Designing a minibinder for cysteine dioxygenase type I

The target is cysteine dioxygenase type I from Pseudonocardiaceae.

Target sequence: MAVQTRPAQLRDLVDDYVARRDEWSAHVRFDLTERYFSRLYRDDSVEVWLICWDLGQDTLLHDHGGSVGAFAVASGQLIEDFGDTTQEGLRTRRHRSGDSVAFGPTYLHNLVNVGMEPAISIHAYSEPLTSMNFYCWLPSGIHHLRQVPCDTPEPDTTALEATAARLREAAV

Starting binder: MREEIRKLIDEIYKKIKLNPYQSYRFRQILKEFIRLLRRKKDGEPIRFEFGLKTVDGGWIVFFIELEGGKLTLHIKEVR

Backbone model:
């Protein structure tokens, strides 16, 4: 057994962070142009991030480069479209404050704040991030766009977002 | 404004049954509308129109208008 930090343990970790507001409240910021993010913790096996979502902020559909993870909503609400790289489509769920989920290495998802309040979420990953793959959901299925080396949960995806938009407009 | 947007979203889901892909596409467009609302100046009218292609080759077209502080929604299905 080589895995020291399982998805369920990561879920417990993010739930604990949500309950301990004093450990992250000073990191809370909202940036008008992009999601704000701040690392709360890192060691060799685990990292924890705070992500702040102003109205209308989202991610592209992505995975975590083979890392397992969990996230919890500390404030506000987020809509998640989620699935697995072995599936043809995505499912949808709403996360309200206090909700959390854990996920394995093939999990892919996006998150969006289409609520009318700012949202805050806490994310944990094991191993710490080294890359992400980005995807686009088309009528024909889940389409891989690019693998991006990264050591944060928020690499610059502006060009990939434009590509995804063009692909969606061309699909029939 | 927040309550009006929430009611608009509820109205869409009540009037139109969206499949999972259509729901995903709708949220992509809704986020852009929300971003537009955040950047507009007070009193500035907005007319926002978008369409979603259905699996059977038709369209669902949404018309959202903000004028005089009033938000209206019209939905049209086109075959």
């Amino acid at each position: 057994m080589a895995v020291q930090t399982r998805p369920a343990q990561l879920r417990d970790l993010v739930d604990d962070y949500v309950a301990r507001r004093d450990e992250w409240s000073a990191h809370v910021r909202f940036d008008l142009t992009e999601r704000y993010f701040s690392r709360l913790y890192r060691d060799d096996s685990v990292e924890v991030w705070l992500i702040c979502w102003d109205l209308g902020q989202d991610t592209l559909l992505h995975d975590h480069g083979g890392s397992v993870g969990a996230f919890a909503v500390a404030s506000g609400q987020l809509i998640e479209d989620f699935g697995d790289t072995t599936q043809e489509g995505l499912r949808t769920r709403r996360h309200r404050s206090g909700d959390s989920v854990a996920f394995g290495p093939t999990y892919l998802h996006n998150l969006v704040n289409v609520g009318m309040e700012p949202a805050i979420s806490i994310h944990a990953y094991s191993e710490p991030l080294t890359s992400m793959n980005f995807y686009c959901w088309l009528p024909s299925g889940i389409h891989h766009l690019r693998q991006v080396p990264c050591d944060t949960p928020e690499p610059d995806t502006t060009a990939l977002e434009a590509t995804a938009a063009r692909l969606r407009e061309a699909a029939v | 404004m927040r309550e009006e947007i929430r009611k608009l979203i509820d109205e869409i889901y009540k009037k139109i049954k969206l499949n999972p892909y259509q729901s995903y596409r709708f949220r992509q467009i809704l986020k852009e509308f929300i971003r537009l609302l955040r950047r507009k100046k007070d009193g500035e009218p907005i007319r926002f129109e978008f369409g979603l292609k259905t699996v059977d080759g038709g369209w669902i077209v949404f018309f959202i208008e903000l004028e005089g502080g009033k938000l209206t929604l019209h939905i049209k299905e086109v075959r």

All structures and binding outcomes here are computed predictions, not measurements.

Design 1. What does P20E do in the binder's second helix? Result: computed binding is essentially unchanged. Pro20 only grazes the target's Leu90 and Trp137, and glutamate does little more, also brushing Arg91 and Thr92. The starting design remains the parent, on which the next swap is made.

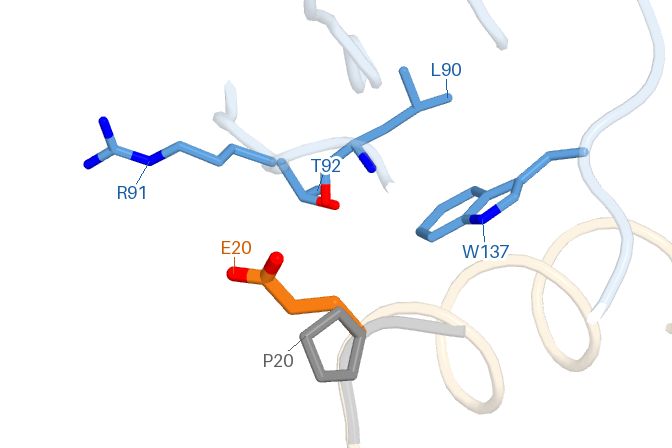
P20E near the target's Leu90, Arg91, Thr92 and Trp137, with the old side chain gray, the new one orange and target residues blue. Here and below, any dashes link polar atoms that lie close in one sampled model; the discussion ignores those that don't recur across predictions.

Design 2. How does Y24R+R38Y fare, also in the second helix? Result: it is predicted to destabilize the complex severely. In the parent, Tyr24 rests against the target's Asp81 and Trp137, while Arg38 forms a salt bridge with Asp54 and a hydrogen bond to the Leu55 backbone. The variant cannot be placed reliably, and either swap could be responsible. Both are dropped.

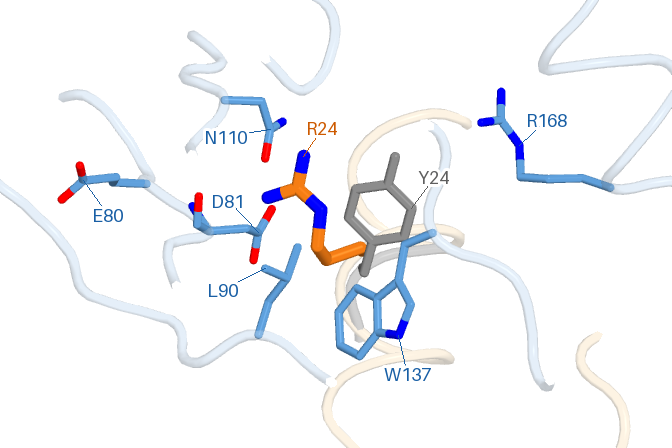
Y24R overlaid on the parent's pose, near the target's Asp81, Trp137 and Arg168.

Design 3. What about Y24K+L30F? Result: the binder is far less likely to bind, by the model, and the parent stays. Lysine replaces the ring that meets the target's Trp137, and phenylalanine enlarges the side chain lying on Val114. No dependable pose emerges. Both this design and the previous one trade Tyr24 for a positive charge, which suggests, without proving, that the position prefers its ring.

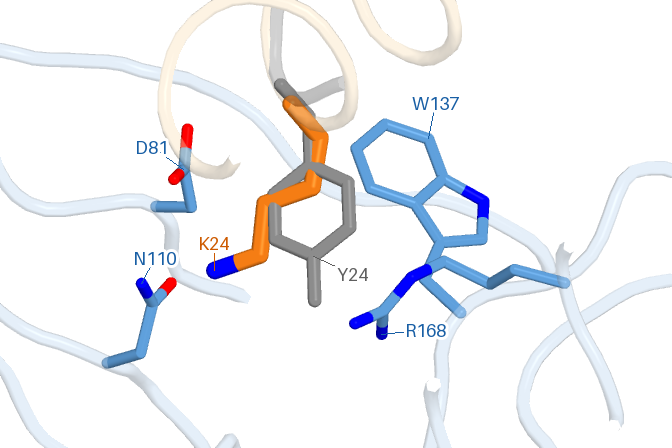
Y24K overlaid on the parent's pose, near the target's Asp81, Asn110, Trp137 and Arg168.

Design 4. What happens with R27Y+K31F, a helical turn apart? Result: computed binding goes down sharply. The parent's Arg27 pairs with the target's Asp81, hydrogen-bonds to Thr92 and leans on Ile79, while Lys31 pairs with Asp58. Aromatic rings can make neither salt bridge and may not fit, although the pose is too uncertain to tell. Neither swap is kept.

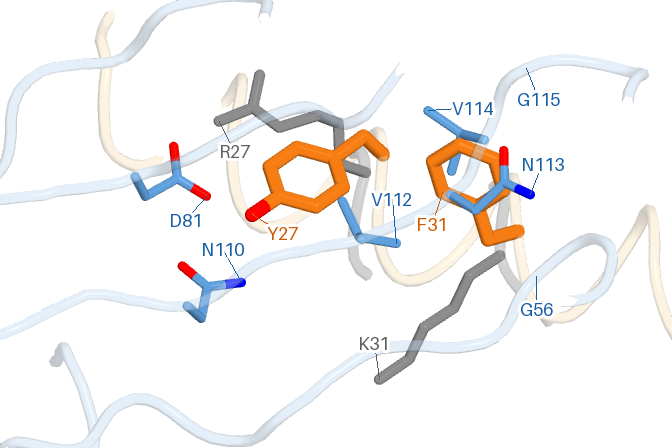
R27Y+K31F overlaid on the parent's pose, near the target's Gly56, Asp81, Val112 and Val114.

Design 5. How does the interface respond to L30F+R35Y? Result: the modelled interaction gets weaker, so the parent stands. Phe30 loses leucine's contact with the target's Val114. Arg35 forms a salt bridge with Asp58 and a hydrogen bond to the Gly56 backbone, whereas Tyr35 merely skims Leu32. The binder's Ile34 also leaves Met116. Any of these losses may contribute.

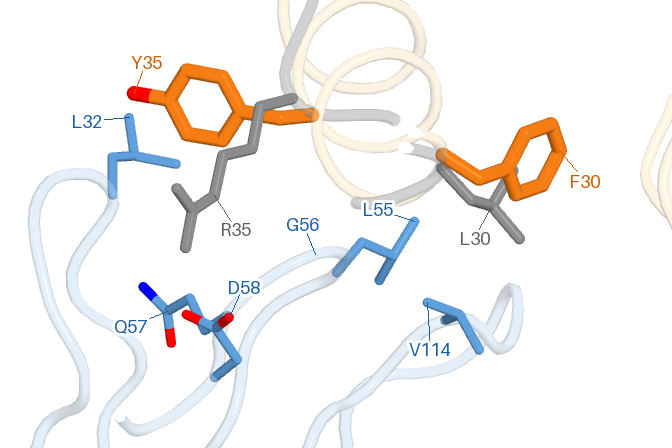
L30F+R35Y near the target's Leu32, Gly56, Asp58 and Val114.

Design 6. Where does K31R+R35L lead? Result: it is predicted to diminish binding and is set aside. Arg31 keeps the salt bridge to the target's Asp58 and gains a hydrogen bond to the Gly56 backbone, but loses Val112. Leu35 still touches Gly56, without either of arginine's polar bonds. Similar bonds from position 31 apparently cannot replace those from position 35.

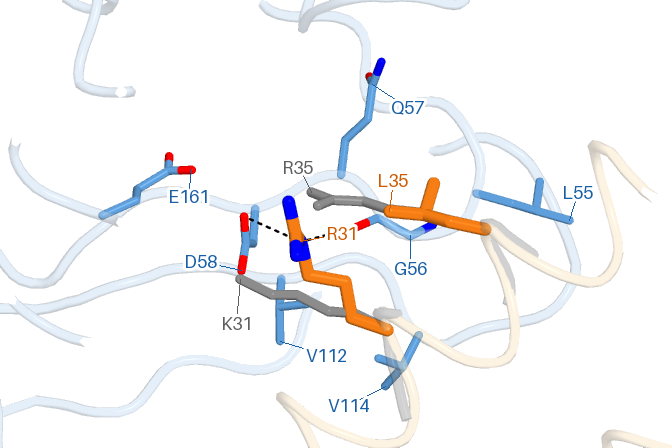
K31R+R35L near the target's Gly56, Asp58 and Val112.

Design 7. What does P20R do? Result: it is predicted to stabilize the complex, and this design becomes the parent. Where proline hardly touches the target, arginine reaches the Leu90 backbone with a hydrogen bond. Elsewhere, the binder's Arg38 gains contact with Leu32 and loses its hydrogen bond to Leu55. Since glutamate changes little, removing proline is probably not enough, and the longer reach may be what helps.

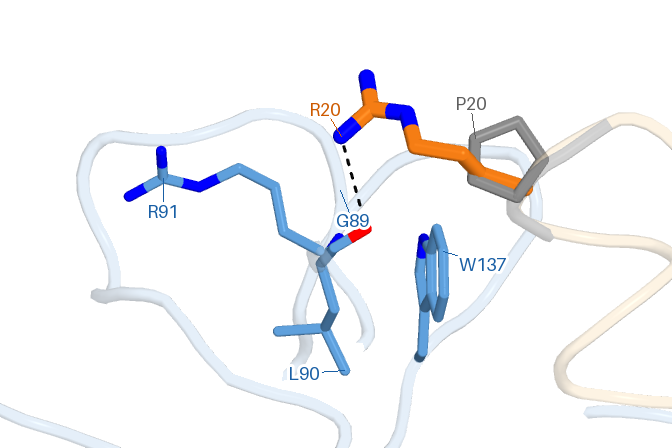
P20R near the target's Gly89, Leu90, Arg91 and Trp137.

Design 8. What is the effect of Y24M alone? Result: computed binding goes down, and Tyr24 stays. Methionine still lies against the target's Asp81 and Trp137, but lacks the hydrogen bond that tyrosine makes to Arg168 in this parent. This single swap shows that the position matters, perhaps for both its flat ring and its hydroxyl.

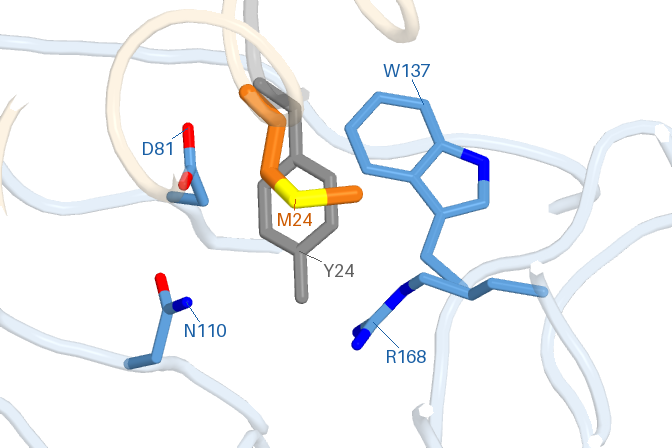
Y24M near the target's Asp81, Trp137 and Arg168.

Design 9. How does R6E+K31A compare? Result: the modelled interaction gets stronger, and both swaps pass into the new parent. Position 6, in the first helix, has no lasting target contact before or after. Ala31 touches only the target's Gly56, giving up lysine's contacts with Asp58 and Val112, while the binder's Arg27 settles against Thr92. A small residue may let the helix sit better, but the contacts do not clearly explain the gain, and neither swap is tested alone.

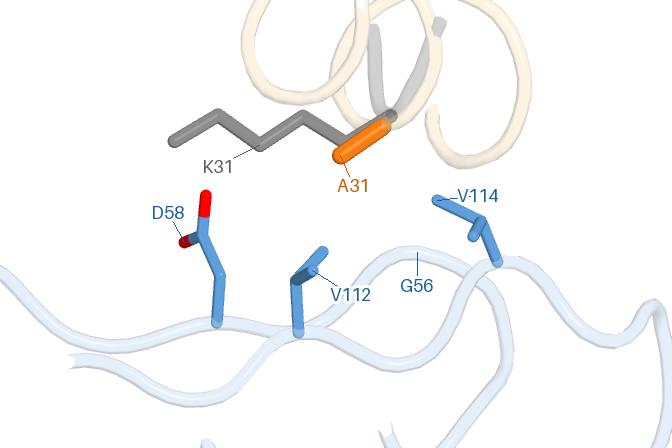
K31A near the target's Gly56, Asp58, Val112 and Val114.

Design 10. What does Q28L change in the second helix? Result: the design is about as likely to bind, by the model, as its parent. Gln28 makes no consistent contact, while leucine rests on the target's Arg168. The added contact brings no evident benefit, so Gln28 stays.

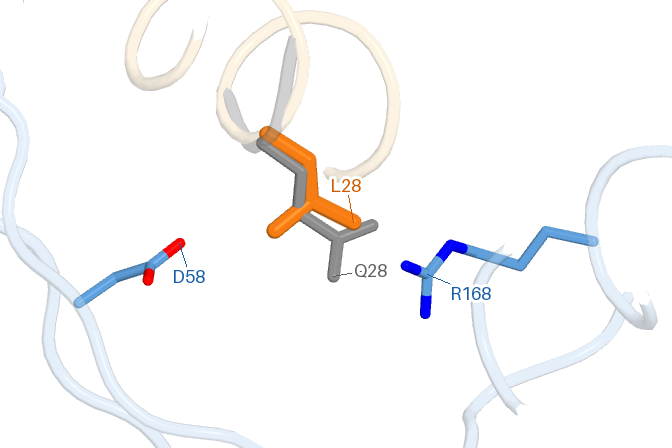
Q28L near the target's Asp58 and Arg168.

Design 11. What comes of R20M+K53P, the latter in the binder's first strand? Result: computed binding holds level, and the parent is retained. Met20 trades the hydrogen bond to the target's Leu90 for packing against Arg91. Pro53 loses lysine's hydrogen bond to the Val172 backbone. Neither bond seems essential, and a long side chain at position 20 may serve even without a charge.

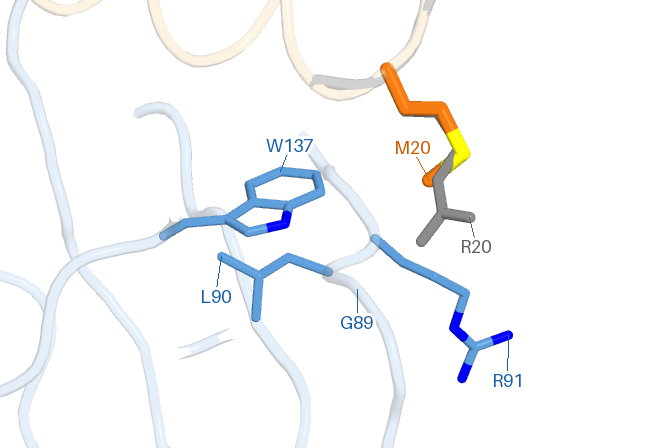
R20M near the target's Leu90, Arg91 and Trp137.

Design 12. How does R27I+A31E fare? Result: it is predicted to diminish binding drastically, with no trustworthy pose, and is discarded. Isoleucine cannot reproduce Arg27's bonds to the target's Asp81 and Thr92. Glutamate puts a larger, negative side chain by Gly56, close to the negative Asp58. Lost attraction and new repulsion are both plausible causes.

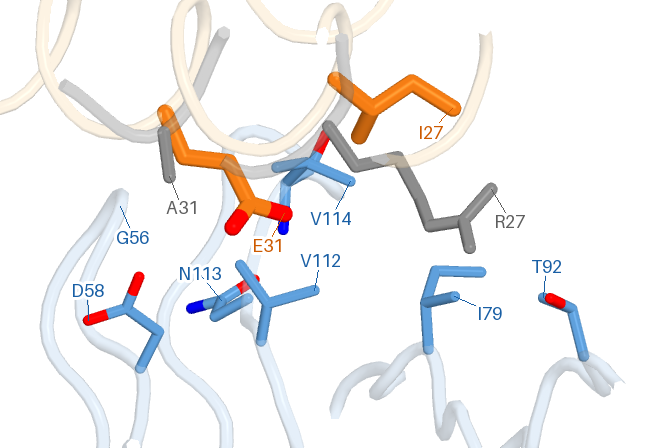
R27I+A31E overlaid on the parent's pose, near the target's Gly56, Asp58, Ile79 and Thr92.

Design 13. What follows from I5V+R25V, one swap in each helix? Result: the pair is predicted to boost binding and is carried forward in the new parent. Val5 meets the target's Met116 just as isoleucine does. Arg25 lies against the target's Arg168, positive beside positive, while Val25 only grazes it. Relief of that repulsion is a likely explanation, though I5V may contribute.

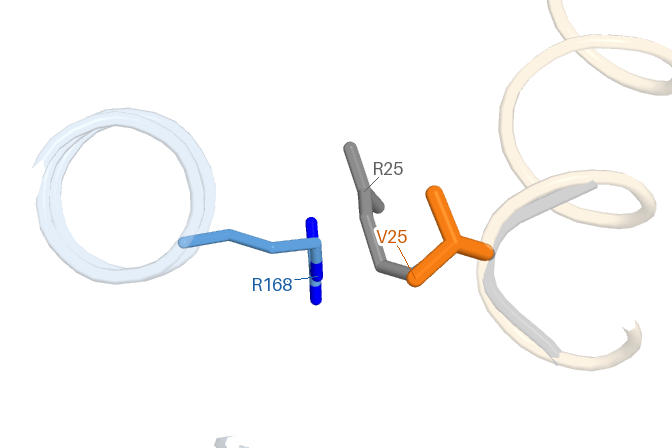
R25V beside the target's Arg168.

Design 14. What about V25D+R38V? Result: the binder is less likely to bind, by the model, and the parent stands. Asp25 only brushes the target's Arg168, forming no salt bridge. Val38 touches Met116 but gives up arginine's salt bridge to Asp54 and its packing on Leu32 and Leu55. The binder shifts, its Glu6 reaching the target's Gln77 and Arg94 while its Arg20 loses Leu90 and its Tyr21 loses Trp137. This suggests that Arg38 helps hold the helix in place.

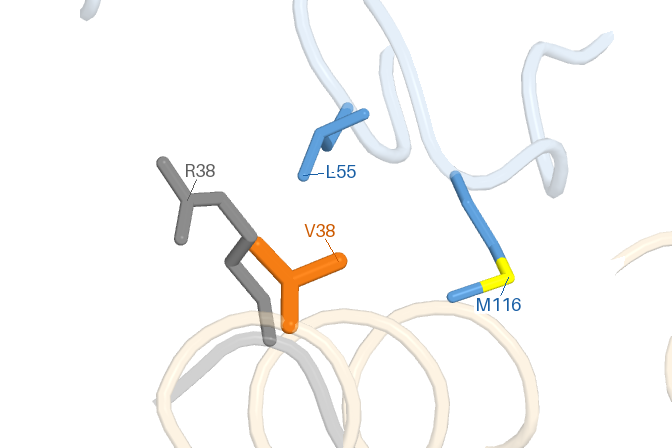
R38V near the target's Leu55 and Met116, with the parent binder overlaid on the new pose.

Design 15. What does A31L+K53E do? Result: it is predicted to destabilize the complex and is not kept. Leu31 extends beyond the target's Gly56 to Asp58, Val112 and Val114, but the binder's Arg27 loses its hold on Thr92. Glu53 loses only a faint contact with Val172. Bulk at position 31 may displace Arg27, though K53E could share the cost.

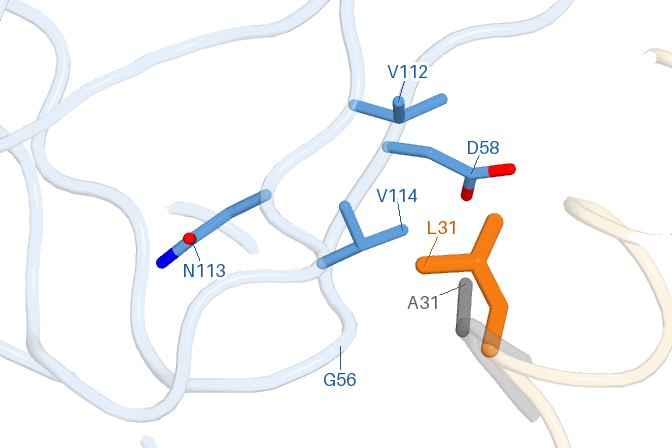
A31L near the target's Gly56, Asp58, Val112 and Val114.

Design 16. How does V25T+Q28L compare? Result: the modelled interaction stays about the same, and the parent is unchanged. Thr25, like valine, scarcely meets the target's Arg168, and Leu28 again lies against it. The binder's Arg27 exchanges packing on Thr92 for Val112 and Val114, with no clear net effect.

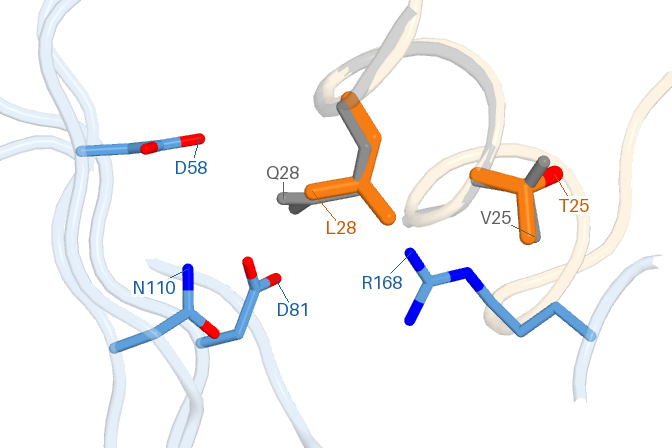
V25T+Q28L near the target's Asp58, Asp81 and Arg168.

The best overall is design 13, carrying I5V+R6E+P20R+R25V+K31A. Its modelled interface is confident, and it is predicted to bind far better than the starting design.

Final binder: MREEVEKLIDEIYKKIKLNRYQSYVFRQILAEFIRLLRRKKDGEPIRFEFGLKTVDGGWIVFFIELEGGKLTLHIKEVR

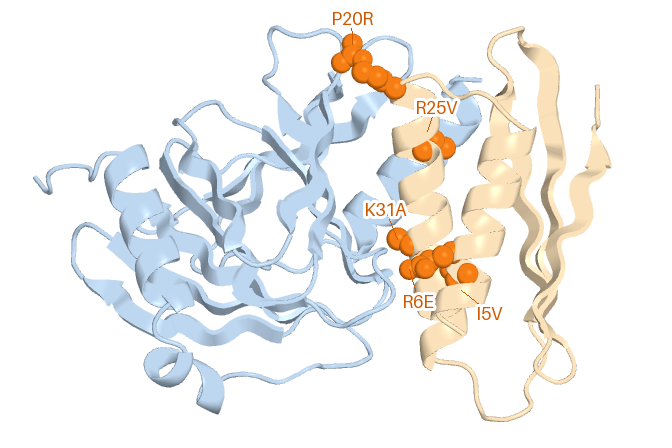
The final complex, with the target pale blue, the binder pale orange and side chains that differ from the start as orange spheres.

The predictions favor a binder whose second helix presents arginines to the target's aspartates: Arg27 to Asp81, Arg35 to Asp58 and Arg38 to Asp54. Every design replacing one of these does worse, though always alongside another swap. Single swaps support tyrosine at position 24, against the target's Trp137, and arginine at position 20, where methionine also seems tolerated.

Nonpolar contacts complete the modelled interface. The binder's Tyr21 lies on the target's Trp137, Leu138 and Pro139, its Leu30 and Ile34 cover Val114, and its Val5 and Ile34 meet Met116. Tyr21 and Ile34 are never varied, so their importance is inferred from the structure.

The predictions also lean toward a small residue at position 31, facing the target's Gly56, and a small, neutral one at position 25, beside its Arg168. They argue against positive charge at 25, phenylalanine at 30, bulk or negative charge at 31, and trading the interface arginines at 27, 35 and 38 for hydrophobic side chains.